# Side-chain requirements at a nanobody interface with a plasmid stabilization protein

The target is a plasmid stabilization system protein from Cytophagales.

Target sequence: MTVELTDLAEESLREIHCRFSKNKAQEVIDKILDRAATLSTLANRGRIVEELRNLNQGHRFILEGDYKIIYLQEEETVYVTDIFNMNQHPENIRKRYLSR

Starting nanobody, numbered sequentially along the chain: QVQLQESGGGLVQPGGSLRLSCAASGFIFEFYPMSWVRQAPGEGREWVSRISGSGSETYYADSVKGRFTIARDNVKNTLYLLMDSLKSDDTAVYYCARGKSLSPEISEFHYWGQGTQVTVSS

In silico complex, binder last:
């Protein structure tokens, strides 16, 4: 399966550069991207995102550090739809998908 | 808009060396695996090498292993192919290419440069 970033997931990753020093941000981003790439074979192992269950689309997540990597599989493509910092309130996940 | 521009090709004798460069713009370079693909006259395109977004993982076609080295500079947004021990069979147009997948093991090419000619002859 291919693993692709949506535009919003790319934006979430870019925002990490605004939160950390240049060296730290690169380290965090590299770990997240390496982790997301494993979804090419492991997409069914993620947990359901309960905050998005009402969308009835089947969003799942895996973890890397303080982040949820939120994704949705459609046929042979896994779309990474958000990179969510877990230091926020979980209800912010729902808001991010409604404001789209 | 994704833009890829190759350079560094030329004429070289067998056994010689070349370094190809690919300047990337219009996307966040370090997020994506990058590839080199070549096309010899009258042939289909042949994948040569791939490198992960961070540069930590590299992949090579059997025909170039031990002779070619892929590298990237994520500060300069530049992809490289260091070619040593060149043979006549390496004569081709070399393209820098990017897919949509984050997985460096997936061979796909959605964005291409215009290519740079490498000619190995005496």
């Amino acid at each position: 399966m291919t693993v692709e970033l949506t535009d919003l997931a790319e934006e979430s990753l870019r925002e990490i550069h605004c939160r950390f020093s240049k060296n730290k941000a690169q380290e965090v981003i590299d770990k997240i991207l390496d982790r997301a790439a494993t979804l090419s074979t492991l997409a069914n192992r993620g947990r359901i995102v309960e905050e998005l269950r009402n969308l009835n689309q089947g969003h799942r997540f895996i973890l890397e550090g303080d982040y949820k990597i939120i994704y949705l599989q459609e046929e042979e493509t896994v779309y990474v739809t958000d990179i969510f910092n877990m230091n926020q309130h979980p209800e912010n996940i729902r808001k991010r998908y409604l404001s789209r | 808009q994704v833009q890829l521009q190759e350079s560094g090709g030329g004429l070289v004798q067998p056994g010689g060396s070349l370094r190809l460069s690919c300047a990337a713009s219009g996307f966040i370079f370090e997020f994506y695996p990058m590839s080199w693909v070549r096309q010899a006259p009258g042939e289909g395109r042949e994948w040569v090498s791939r490198i992960s977004g961070s540069g930590s993982e590299t992949y090579y076609a059997d025909s170039v292993k031990g002779r070619f080295t892929i590298a990237r500079d994520n500060v300069k947004n530049t992809l490289y192919l260091l070619m040593d021990s060149l043979k006549s069979d390496d004569t081709a147009v070399y393209y820098c290419a990017r897919g949509k997948s984050l997985s460096p093991e997936i061979s796909e090419f959605h964005y291409w440069g215009q290519g740079t000619q490498v000619t190995v002859s005496s």

All structures and binding outcomes are predictions drawn from computed models of the complex, and none has been measured.

## The CDR loops and the target's N-terminal strand

The first mutant of the binder, Y32V+S101W, ranks far lower than the starting design, which serves as the initial reference. In that design, binder Y32 in CDR1 hydrogen-bonds to target E10, while S101 in CDR3 rests against target T2 and hydrogen-bonds to the backbone of V3. The mutant cannot be placed reliably on the target. Valine lacks a hydrogen-bonding side chain and tryptophan may crowd the strand, so either swap could be responsible.

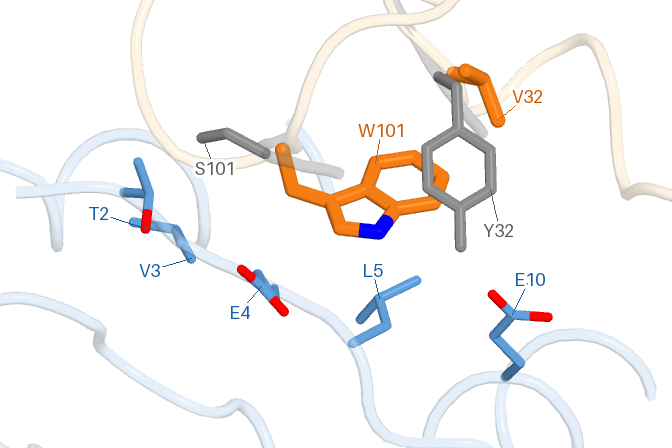
Y32V+S101W is laid onto the reference pose, with old side chains gray, new ones orange and target residues, including T2, V3 and E10, blue. The close-ups each come from a single predicted structure, whose polar contacts are dashed; the discussion ignores those that don't recur across predictions.

E30S+F31D also comes out far behind in the prediction. Binder E30 only grazes the target, but F31 lies against target L5, E10, L13, I29 and L33, a largely hydrophobic patch. No dependable complex emerges, plausibly because aspartate brings a negative charge to these nonpolar side chains and close to the acidic E10.

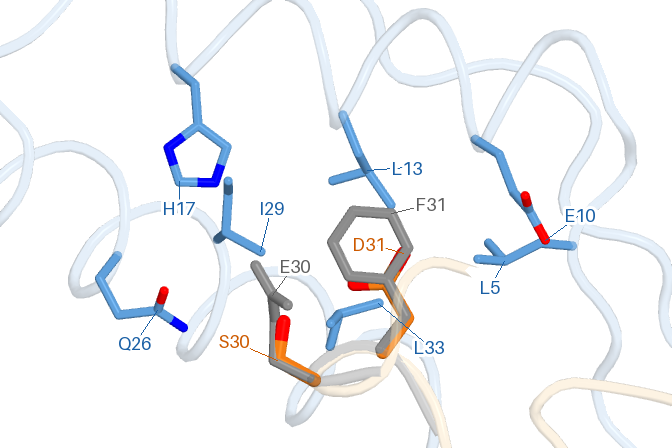
E30S+F31D is overlaid on the reference pose near target L5, E10, L13, H17, I29 and L33.

With Y32F+S101F+L102I, the binder ranks lower than the reference. Its original L102 pairs with target V3 through a backbone hydrogen bond and nestles against V3, L5 and L33. The mutant's placement is uncertain. Losing the hydroxyls at binder positions 32 and 101 may cost hydrogen bonds, and isoleucine, which branches nearer the backbone, may fit differently from leucine.

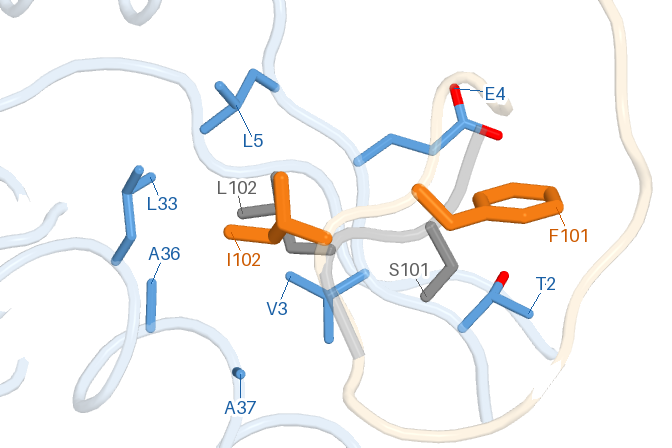
S101F and L102I appear beside target T2, V3, L5 and L33.

G53S+K100R ranks higher and becomes the reference. In CDR2, binder S53 brushes target L33, where glycine had no consistent contact, and R100 lies against target E4 as lysine did. Arginine keeps a positive charge beside this glutamate, and serine may stiffen its loop, but the contacts change too little to explain the gain.

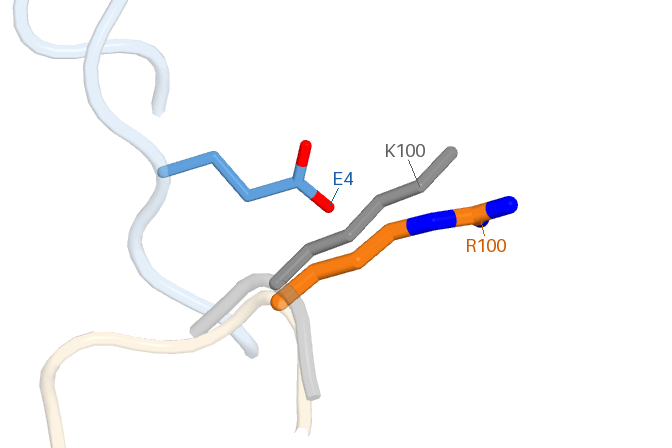
K100R is shown with target E4.

## CDR1 on the helical face, and the neighbouring CDR3

The prediction puts I28F+F31I behind the new reference. Binder F28 reaches target L13 and H17 in addition to R14, whereas I31 loses the contact that phenylalanine made with target I29. Elsewhere, binder S54 leaves target D30, and target V3 loses both its hydrogen bond from S101 and its packing with L102. The smaller residue at position 31 may seat the binder less well.

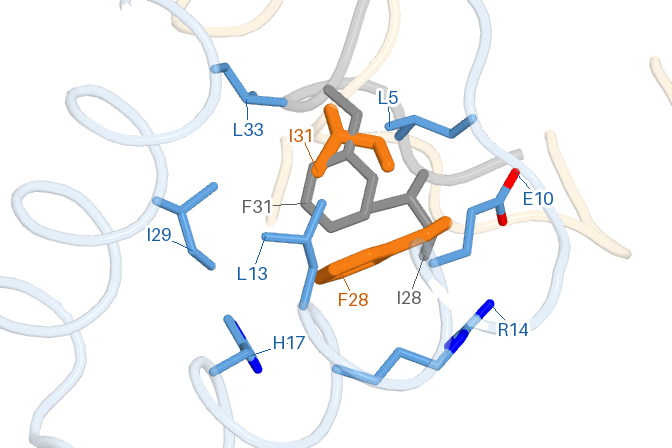
I28F+F31I is drawn among target L13, R14, H17, I29 and L33.

I28F+E30I+E105K comes out ahead, and all three swaps are carried forward. Binder F28 keeps the contact with target R14, and I30 replaces a hydrogen bond to target H17 with nonpolar packing. K105 gives up the binder's faint contact with target S40 at that position. Binder F31 and Y32 also gain packing against target R14 and E10, respectively. A more hydrophobic CDR1 may suit this helix, although no single swap can be credited.

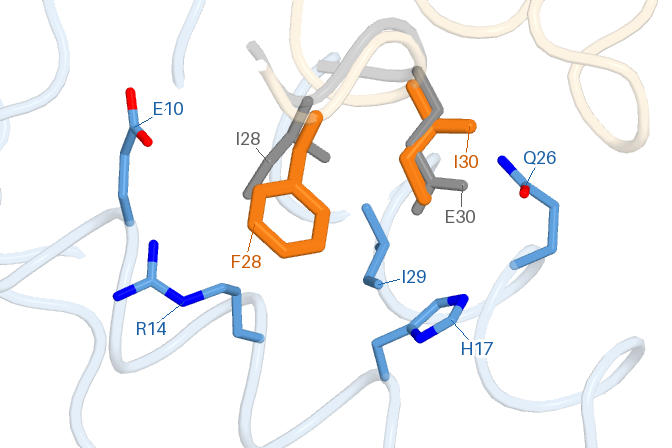
I28F and E30I are shown near target R14, H17, Q26 and I29.

S101V+H110D ranks far lower and yields no trustworthy placement. Valine removes the hydroxyl of binder S101, a likely partner for the backbone of target V3. Binder H110 has no regular contact with the target, but an aspartate there could disturb CDR3 indirectly.

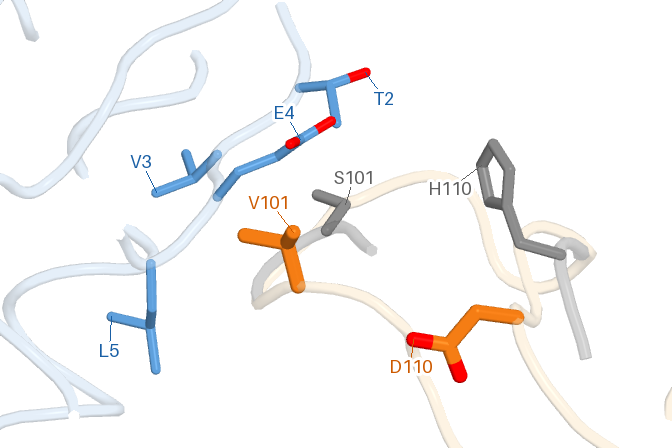
S101V+H110D is shown with target T2, V3, E4 and L5.

F31I+S101V comes out behind the reference. Binder I31 lacks the ring's contacts with target R14 and I29, and V101 leaves target T2 and V3 for the hydrophobic L5 and L33. The binder shifts, gaining contacts through F28 and S54 but losing the packing of Y32, S54 and R100 against target E10, D30 and E4, respectively. The new contacts apparently do not compensate for the old.

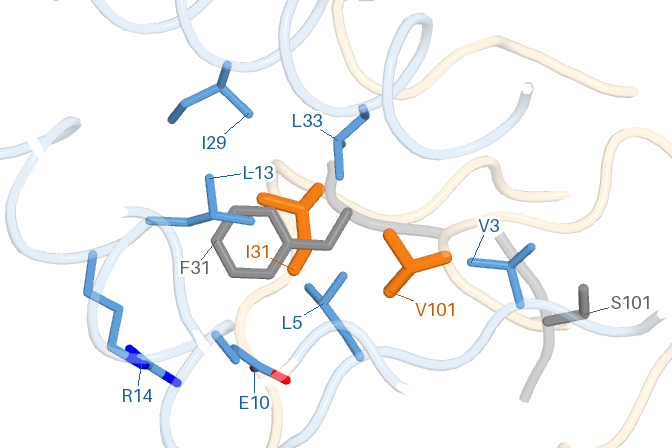
F31I+S101V appears with target V3, L5, L13, R14, I29 and L33.

F28W+Y32H ranks higher and is adopted as the reference. Binder W28 spans target R14 and H17, where phenylalanine reached only R14; a broad indole ring is well suited to lying against arginine and histidine. Binder H32 loses tyrosine's hydrogen bond and only skims target E10, so that bond appears dispensable here. Farther away, binder S54 and S56 gain hydrogen bonds to target D34, and L102 reaches target A37. The benefit may therefore be spread across all three loops.

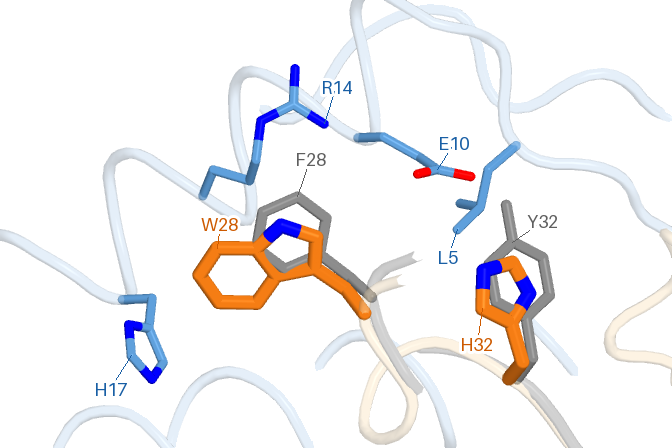
F28W+Y32H is drawn beside target E10, R14 and H17.

## CDR3 at the strand and CDR2 near target D34

The mutant R100Y+L102I falls far behind, with no reliable binding geometry. Tyrosine removes the positive charge next to target E4, while isoleucine reshapes a side chain fitted against target V3, L5, L33 and A37. Either change could loosen the modelled hold of CDR3.

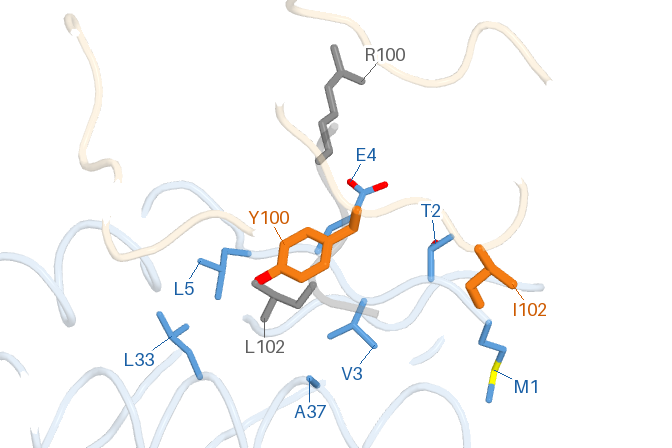
R100Y+L102I is superimposed on the reference pose near target V3, E4, L5, L33 and A37.

I30T+S52T+S107D ranks lower. Binder I30 lightly touches target H17, I29 and L33, and threonine retains only the last of these. Binder position 52 stays at the fringe of target D34, and position 107 has no lasting contact before or after. These small differences do not clearly account for the result.

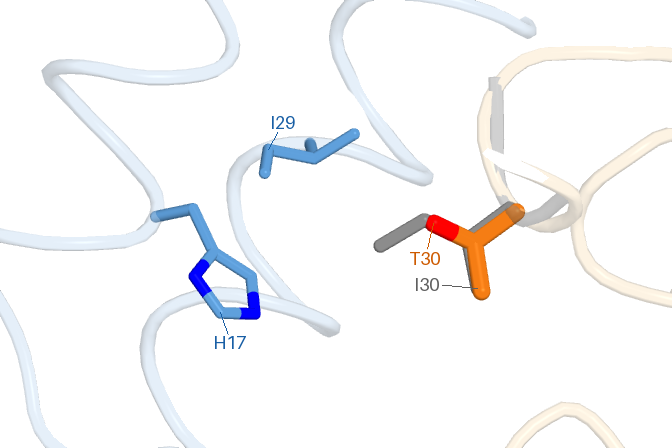
I30T is shown next to target H17 and I29.

For S53G+R100G, the ranking is far lower and the model finds no convincing arrangement. The swaps remove the binder's arginine beside target E4 and a serine that brushes target L33 and D34. Since the starting design adopts a defined pose with G53, losing the arginine is the likelier cause, though both glycines could add flexibility.

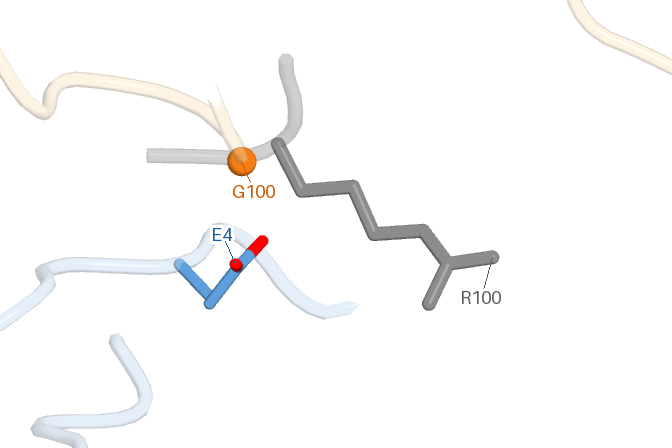
R100G appears alongside target E4.

S56Y+S101M likewise comes out far behind, leaving the binder's position unresolved. In the reference, both binder serines form hydrogen bonds, S56 with target D34 and S101 with the backbone of target V3. Larger side chains probably cannot reproduce these close polar contacts.

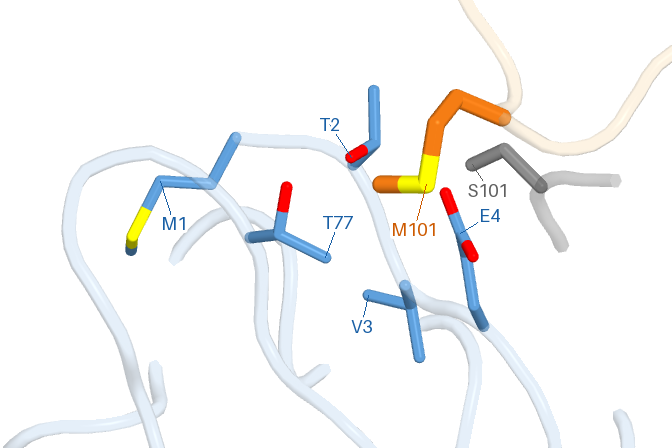
S101M is laid onto the reference pose near target M1, T2, V3 and E4.

## CDR1 and the target's hydrophobic patch

W28L+I30L+S54A ranks far below the reference and has no well-defined complex. Leucine offers target R14 and H17 less surface than binder W28, and alanine lacks the hydroxyl with which S54 can bond to target D34. Both losses may matter, and the effect of the milder I30L cannot be separated from them.

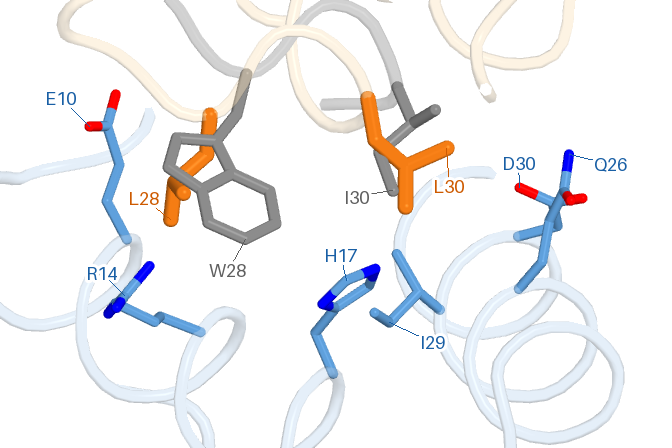
W28L and I30L are drawn with target R14, H17, Q26 and I29.

The prediction places F31H+P104F far behind, without a credible pose. Histidine is smaller and more polar than binder F31, and may be a poorer match for target L13, I29 and L33. Binder P104 makes only glancing contact with target A37 and S40, but its rigidity may help shape CDR3.

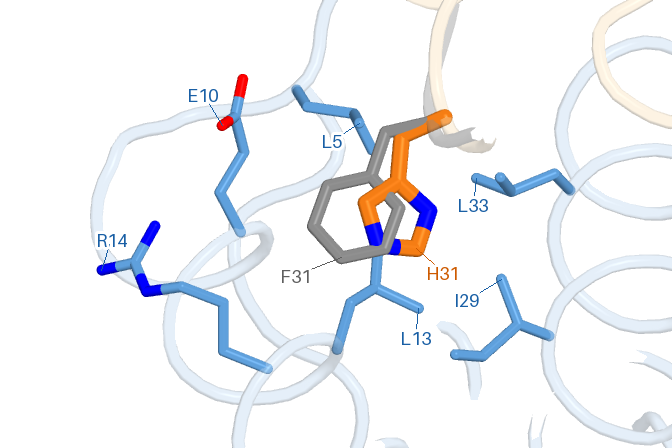
F31H is overlaid on the reference pose among target L13, R14, I29 and L33.

W28I+I30E, which restores two starting residues, ranks far lower and cannot be positioned with confidence. It removes the binder's ring from target R14 and H17 and returns a charge near target I29 and L33. The same residues support a pose in earlier designs, so their effect appears to depend on context, perhaps because binder Y32 is no longer there to bond with target E10.

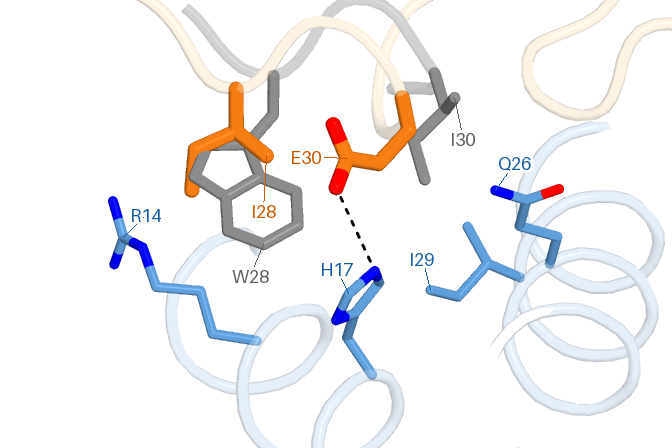
W28I+I30E is shown near target R14, H17, Q26 and I29.

F31Y+L102Y comes out far behind, again with uncertain placement. Binder F31 and L102 both lie against target L33 and its hydrophobic neighbours. Tyrosine adds a hydroxyl at each site and considerable bulk at position 102, which this surface may be unable to accommodate.

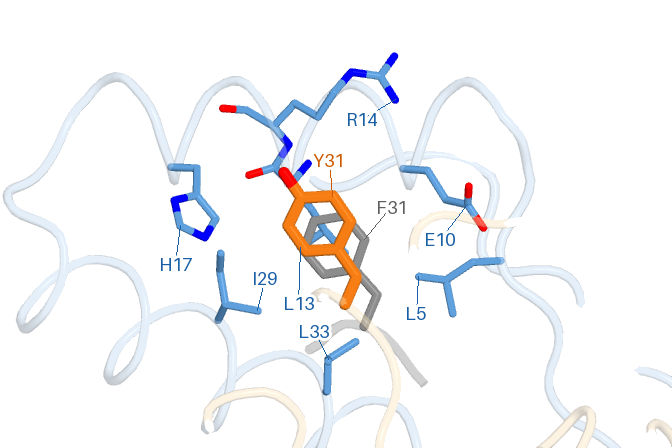
F31Y appears among target L5, L13, R14, I29 and L33.

## The interface as a whole

The best design carries I28W+E30I+Y32H+G53S+K100R+E105K relative to the start. It ranks far higher than the starting nanobody, and its interface is predicted with moderate confidence.

Final sequence: QVQLQESGGGLVQPGGSLRLSCAASGFWFIFHPMSWVRQAPGEGREWVSRISSSGSETYYADSVKGRFTIARDNVKNTLYLLMDSLKSDDTAVYYCARGRSLSPKISEFHYWGQGTQVTVSS

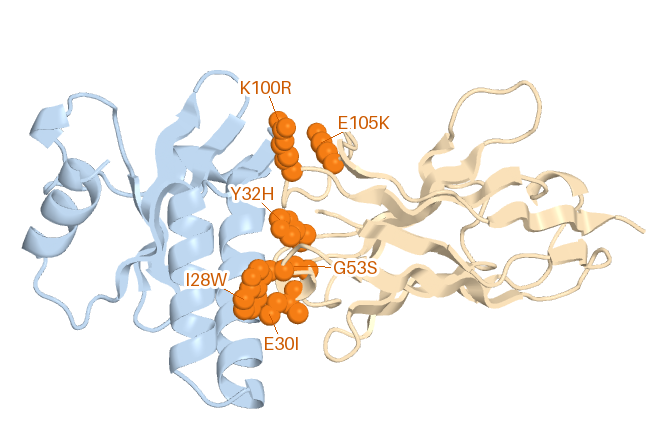
The final complex shows the target in pale blue and the binder in pale orange, with side chains that differ from the start as orange spheres.

The predictions favor a hydrophobic centre, with binder F31 against target L13, R14, I29 and L33, and binder L102 against target V3, L5, L33 and A37. Beside it, they favor a broad aromatic residue at binder position 28, covering target R14 and H17, accompanied by isoleucine at position 30.

Around this centre, the preferred contacts are polar. Binder S101 and the backbone of L102 hydrogen-bond to the backbone of target V3, and binder S103 to that of target M1. A positive side chain at binder position 100 meets target E4, while the small hydroxyl-bearing S54 and S56 meet target D34.

The predictions disfavor polar or smaller replacements for binder F31, reshaping L102, hydrophobic or bulky residues at position 101, and loss of the charge at 100, the ring at 28 or the serines facing target D34. Because every mutant combines several swaps, these preferences are inferences from the pattern as a whole.